Biochemist: Which surface does the minibinder cover on this KNR4-like cell wall assembly/cell proliferation coordinating protein from Ruminococcus?

The target sequence: MDIIDAIRKKYGGNIKLCSPLDDERYEQAKKIMPEELAELLRISNGILETMPHPKTGEIMDIYYIVDPFDDILSETERYHEVHGGEGVAFAGNGAGDSYVLKPDGRIFLMDYIDNDEEFCAESLSAFFE

The starting binder: MRPVRIVPVENEQGDKILFVEINKPEPTEEDIKEALKKAVEEYKLEEGDDSSFIRIIPKNLKYPSGGLPLFSVDQAFEILR

Computed backbone of the complex, before any changes:
Amino acid sequence: MDIIDAIRKKYGGNIKLCSPLDDERYEQAKKIMPEELAELLRISNGILETMPHPKTGEIMDIYYIVDPFDDILSETERYHEVHGGEGVAFAGNGAGDSYVLKPDGRIFLMDYIDNDEEFCAESLSAFFE
Amino acid sequence: MRPVRIVPVENEQGDKILFVEINKPEPTEEDIKEALKKAVEEYKLEEGDDSSFIRIIPKNLKYPSGGLPLFSVDQAFEILR
């Protein structure tokens, strides 16, 4: 199952895909993140959780499931400033913490207040299972 | 006691979603009520507000928050009653 299909299944179809990352920025992404994440952004530069608004029925955006490339860049910069380790901050929990994809493919949750990380998943695909 | 962290996010539609992190991985109903109360008080939410929402985030949530409840303001007031 490809990763977008896994995300769609996990969220009950309540997602919105974004425009693909262009080729030039895709080449930049490959230089700073594992290929699996760069390929995901090439298909959809960010993925949003959605729901129907309870009063109007119109689709409302909740929060990014996967951040767009520019937000990944800025959040990764913040991660490195606070925590001296390697990794790419590709998502957040909405409350200020970052999910960080390490070069070995594992994912950790970074708590910026306590300045510590906790293991989340063995891979990006496991993270969305 | 570690305070509840509240992060306001405004979406493209102009709705305000308050992400409230509870400093517990498995919050109780009482913890959720306290978090809702703090969000209502800090952001001065009032009954009838249909453009603000609250989502409770447990400590150390292993996966993105999809499927977690999203409380309307009126639902928060009903719980706090």

Structural biologist: It covers target strands and loops spanning E49 to Y63, the small residues G94 and A95, and an acidic patch including D97, D111 and D114. All structures and binding effects here are computed, not measured.

Biochemist: We begin with F19Q, in the binder's second strand, where phenylalanine rests against target Y63, G94 and A95.

Structural biologist: Predicted affinity falls sharply, so F19 stays. Glutamine hydrogen-bonds to the G94 backbone but loses Y63 and A95. A polar bond probably cannot replace the ring's broad nonpolar coverage.

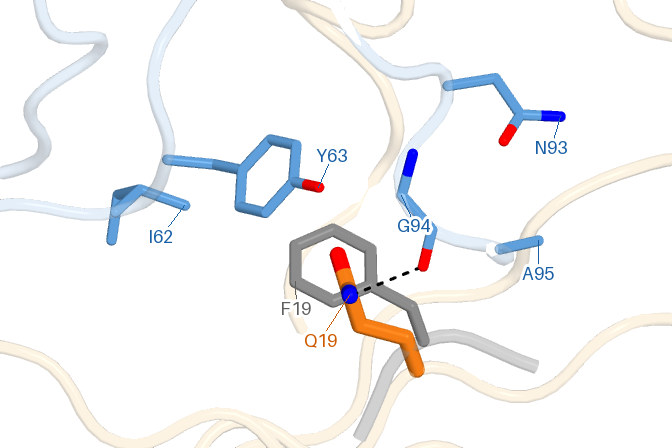
F19Q near target Y63, G94 and A95, with the old side chain gray, the new one orange and target residues blue. In every panel, a dashed line is a polar contact in that particular model; the text follows the consensus of the predictions, so the two can differ.

Biochemist: On the same strand, D15 touches target M60. What does D15Y do?

Structural biologist: It is expected to enhance affinity and becomes the best design so far. Tyrosine lies against target H53, E58 and M60 and hydrogen-bonds to E58. Its ring likely suits methionine better than a charge does, while its hydroxyl reaches a polar partner.

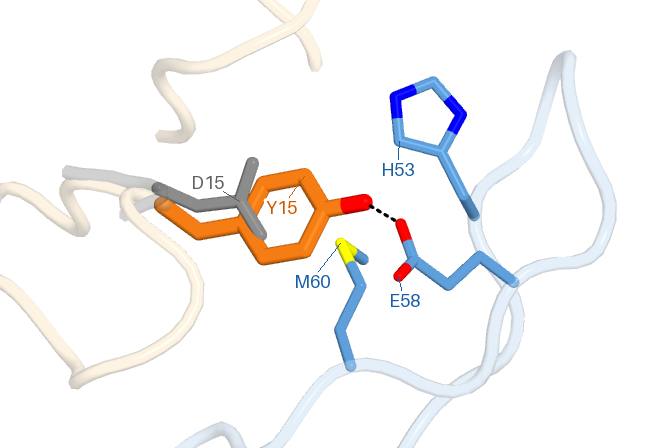
D15Y with target H53, E58 and M60.

Biochemist: And Y63A? The binder's own Y63, in a loop, makes a backbone hydrogen bond to target Y99.

Structural biologist: Predicted affinity is essentially unchanged, and tyrosine is retained. Alanine makes the same bond, which needs no particular side chain.

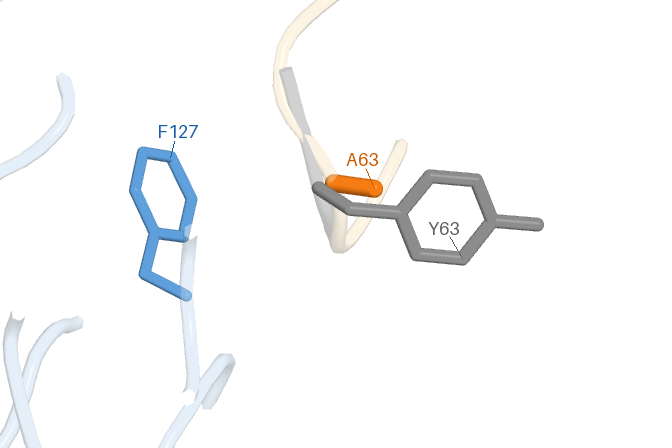
Binder Y63A with target F127.

Biochemist: Next is E21R. This second-strand glutamate touches target A95 and sits near D97 and D111.

Structural biologist: Predicted affinity rises, and R21 joins the best design so far. Arginine keeps the A95 contact and forms salt bridges with both aspartates, although binder R5 loses its bridge to D97. Turning repulsion into attraction is the likely benefit.

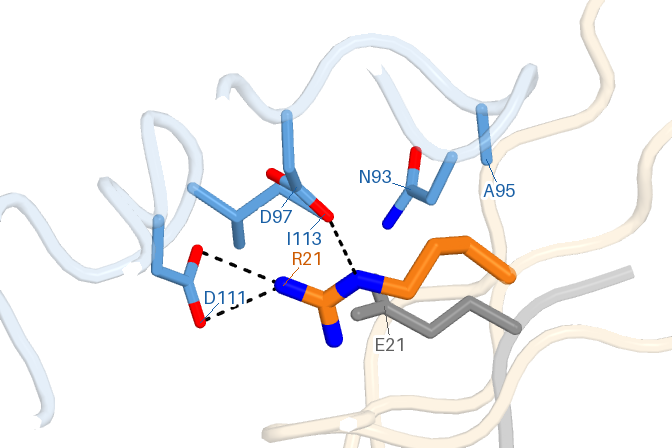
E21R with target A95, D97 and D111.

Biochemist: In a binder loop, Q13 touches target D61 and hydrogen-bonds to the backbones of I59 and D61. How does Q13D fare?

Structural biologist: Expected affinity holds about level, so Q13 remains. Aspartate keeps the D61 backbone bond, loses the I59 one and brings like charges together. New contacts from binder N11 and R5 may compensate.

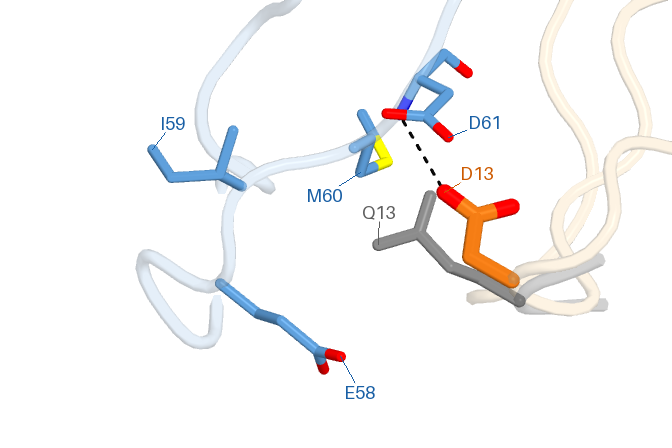
Q13D with target I59, M60 and D61.

Biochemist: What about R21H together with K59M? Binder R21 touches target A95 and pairs with D97 and D111, while K59, in a loop, pairs with D111, D114 and D116.

Structural biologist: The pair is expected to reduce affinity greatly and is dropped. Histidine retains only A95, and methionine finds no stable partner. Losing positive charge across the acidic patch probably hurts, but this round cannot divide the cost between the substitutions.

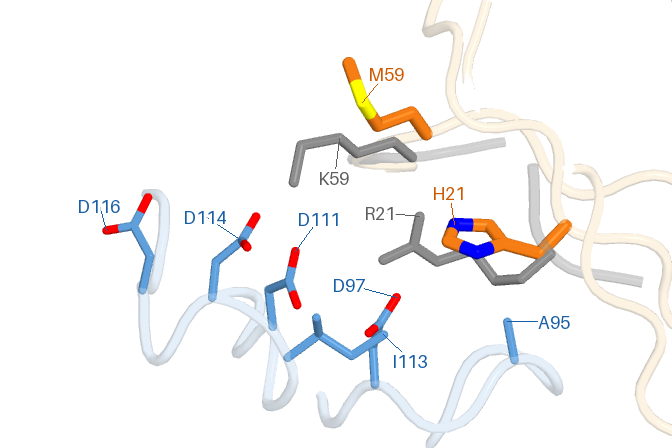
R21H and K59M with target A95, D97, D111, D114 and D116.

Biochemist: Then K59L alone, replacing the lysine that bridges to those same target aspartates?

Structural biologist: There is little change in predicted affinity, and lysine stays. Leucine only grazes D111, while binder R2 and R5 pick up bridges to D114 and D97. The lysine seems dispensable with these arginines and R21 nearby. That casts suspicion on R21H in the previous round, without isolating it.

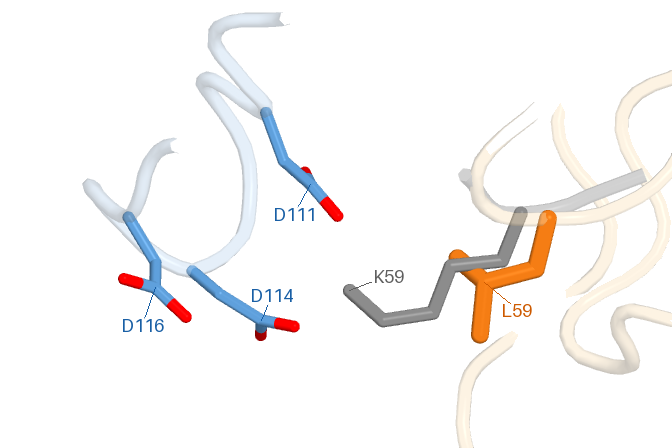
K59L with target D111, D114 and D116.

Biochemist: Now V7Q with F19I. In the binder's first strand, V7 touches target A95, while F19 covers Y63, G94 and A95.

Structural biologist: Predicted affinity falls, and neither is kept. Both new residues touch G94 and A95, but position 19 no longer reaches target Y63. That gap may matter, though the glutamine could also contribute.

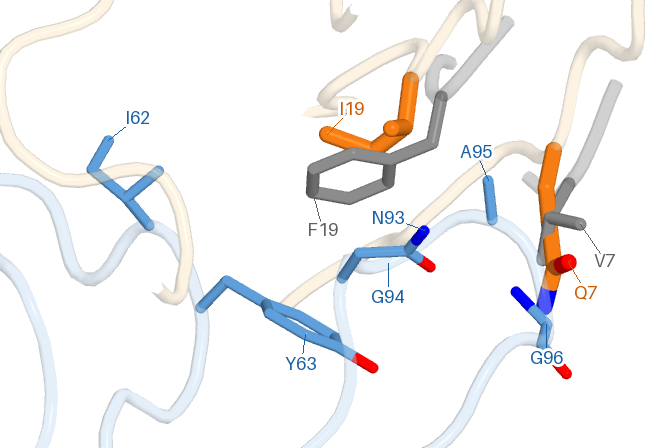
V7Q and F19I with target Y63, G94 and A95.

Biochemist: Binder G66, in a loop, only brushes target Y11 and E49. What happens with G66A?

Structural biologist: Expected affinity hardly moves, so glycine remains. The added methyl group settles against Y11, apparently tolerated but too small a gain to matter.

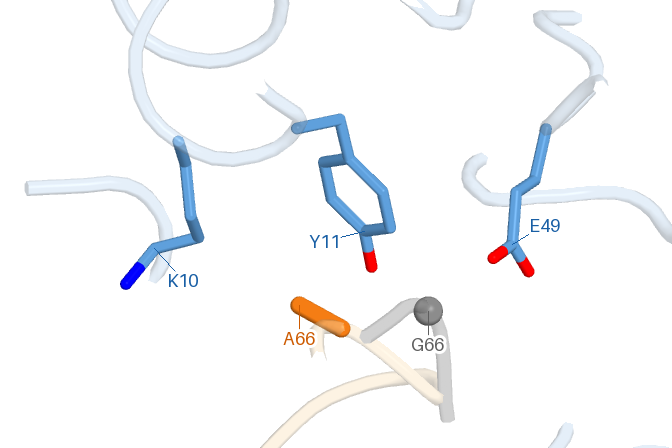
G66A with target K10, Y11 and E49.

Biochemist: What of Y63K, at the binder position whose backbone bonds to target Y99?

Structural biologist: Predicted affinity stays about the same, and tyrosine is kept. Lysine preserves that bond and adds one to the target's A126 backbone, while binder K62 loses its bond to F119. As with alanine, the main chain seems to matter more than the side chain.

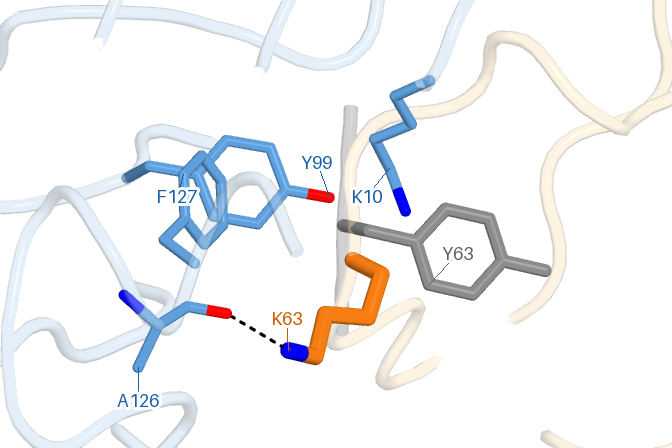
Binder Y63K with target K10, Y99, A126 and F127.

Biochemist: The next round combines V9N and I57V. Binder V9, in the first strand, touches target Y63, and I57, in the third, touches N93 and A95.

Structural biologist: Together they are expected to enhance affinity, and both enter the best design so far. Each keeps its partners, and binder Y63 gains contact with target Y11. The contacts offer no clear explanation, and neither substitution can be credited separately.

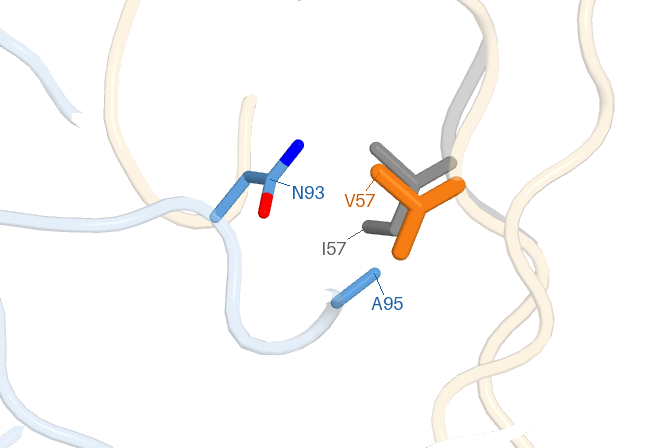
I57V with target N93 and A95.

Biochemist: On that background, what does F19I do alone? The phenylalanine still spans target Y63, G94 and A95.

Structural biologist: It is expected to reduce affinity, so F19 stays. Isoleucine holds G94 and A95 but misses Y63, and binder V57 loses A95. Being hydrophobic is apparently insufficient: glycine and alanine leave a shallow surface that probably suits a flat ring.

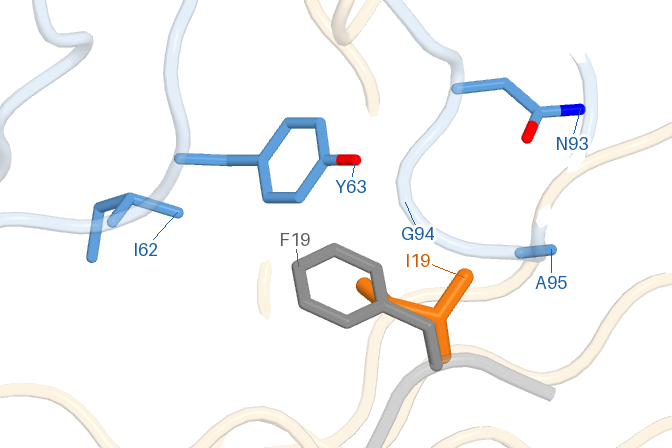
F19I with target Y63, G94 and A95.

Biochemist: And F19Y with K62I? Besides that same phenylalanine, this replaces a binder loop lysine that hydrogen-bonds to the target's F119 backbone.

Structural biologist: Predicted affinity falls, and the pair is set aside. Tyrosine preserves the ring's contacts, while isoleucine trades the F119 bond for contact with C120. Binder Y63 and P64 also lose their links to target Y11. Either a disturbed loop or the added hydroxyl could be responsible.

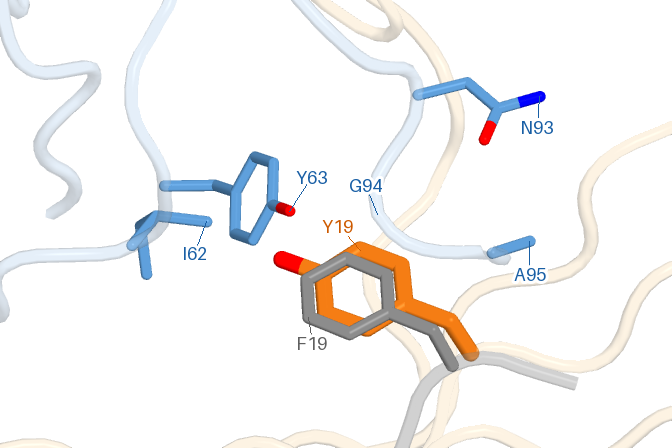
F19Y with target Y63, G94 and A95.

Biochemist: In the binder's third strand, R55 forms a salt bridge with target E49. How about R55Y?

Structural biologist: Here predicted affinity falls, and arginine remains. Tyrosine hydrogen-bonds to E49 and touches target I62, but a neutral hydroxyl is probably a poorer partner for glutamate than a positive charge.

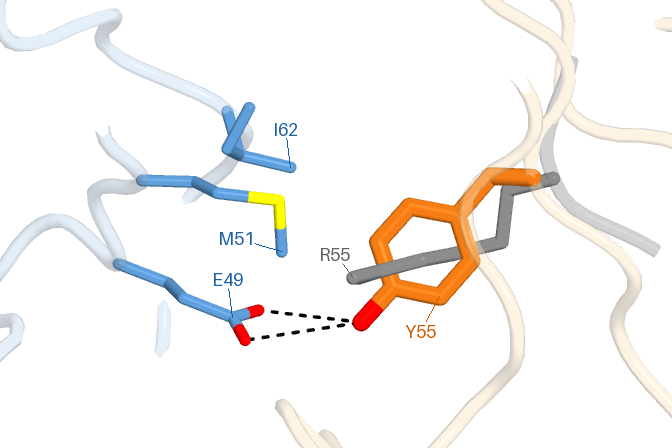
R55Y with target E49, M51 and I62.

Biochemist: What does L61I do? This binder loop leucine also bonds through its backbone to target Y99.

Structural biologist: The substitution is expected to reduce affinity and is not kept. The bond survives, but binder Y63 loses target Y11. Branching closer to the backbone may shift the loop, though the position's own contacts do not explain the result.

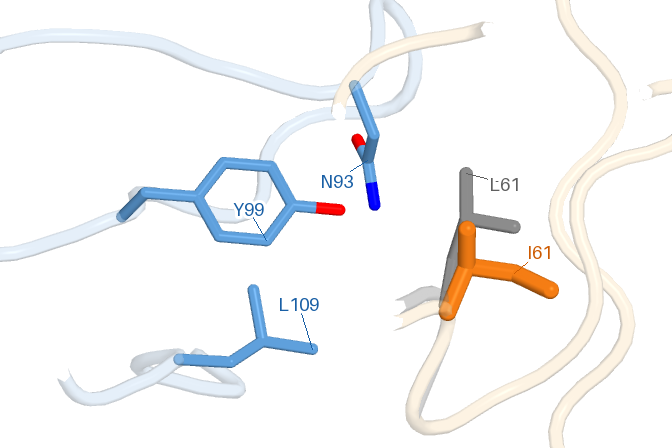
L61I with target N93, Y99 and L109.

Biochemist: Further along that loop, P64 sits against target I65, Y99 and F127, with a backbone hydrogen bond to Y11. What follows from P64H?

Structural biologist: Predicted affinity falls, so proline stays. Histidine hydrogen-bonds to target Y11 and the Y64 backbone and touches Y11 and I65, but loses Y99 and F127. Binder Y63 also lets go of K10, Y11 and F127. Proline's compact, rigid ring likely both fits this hydrophobic site and positions its neighbor.

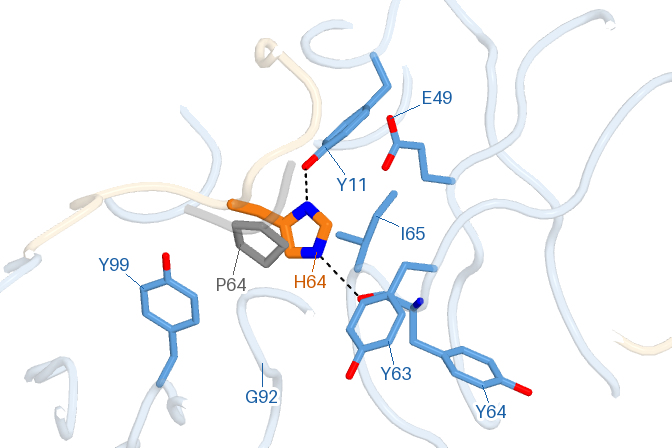
P64H with target Y11, Y64, I65 and Y99.

Biochemist: And D50Q? This binder loop aspartate makes a backbone hydrogen bond to target H53 and lies against K55, forming a salt bridge.

Structural biologist: No appreciable change in affinity is expected, and D50 is retained. Glutamine keeps the backbone bond, while the bridges to K55 from both this position and binder D74 disappear. They seem to contribute little, perhaps because water competes for those charges.

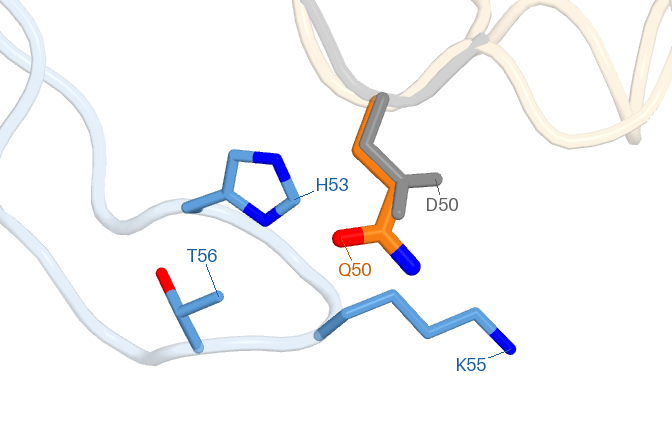
D50Q with target H53, K55 and T56.

Biochemist: Which design comes out best overall?

Structural biologist: The one carrying V9N, D15Y, E21R and I57V. Its predicted affinity is far above the starting design's, and its interface is modelled with confidence.

The final sequence: MRPVRIVPNENEQGYKILFVRINKPEPTEEDIKEALKKAVEEYKLEEGDDSSFIRIVPKNLKYPSGGLPLFSVDQAFEILR

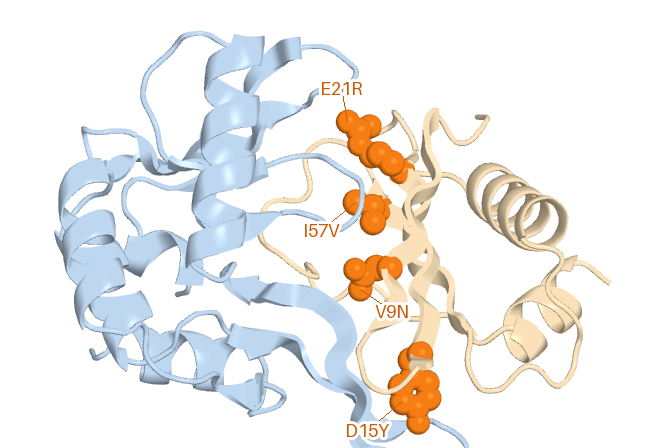
The final complex, with the target pale blue, the binder pale orange and side chains that differ from the start as orange spheres.

Biochemist: So what does this target want from a binder?

Structural biologist: The predictions favor aromatic coverage and well-placed positive charge. That means phenylalanine at binder position 19 over target Y63, G94 and A95, and tyrosine at 15 against H53, E58 and M60. They favor arginine at 21 for target D97 and D111, and at 55 for E49. In the binder's loop, they prefer leucine at 61 and proline at 64, alongside backbone bonds to target Y99. N9 and V57 are supported only as a pair.

Binder positions 13, 50, 59, 63 and 66 tolerate the single substitutions tried. The predictions argue against an acid at 21, against stripping positive charge from 21 and 59 together, and against giving up the ring at 19 or 64 for new hydrogen bonds.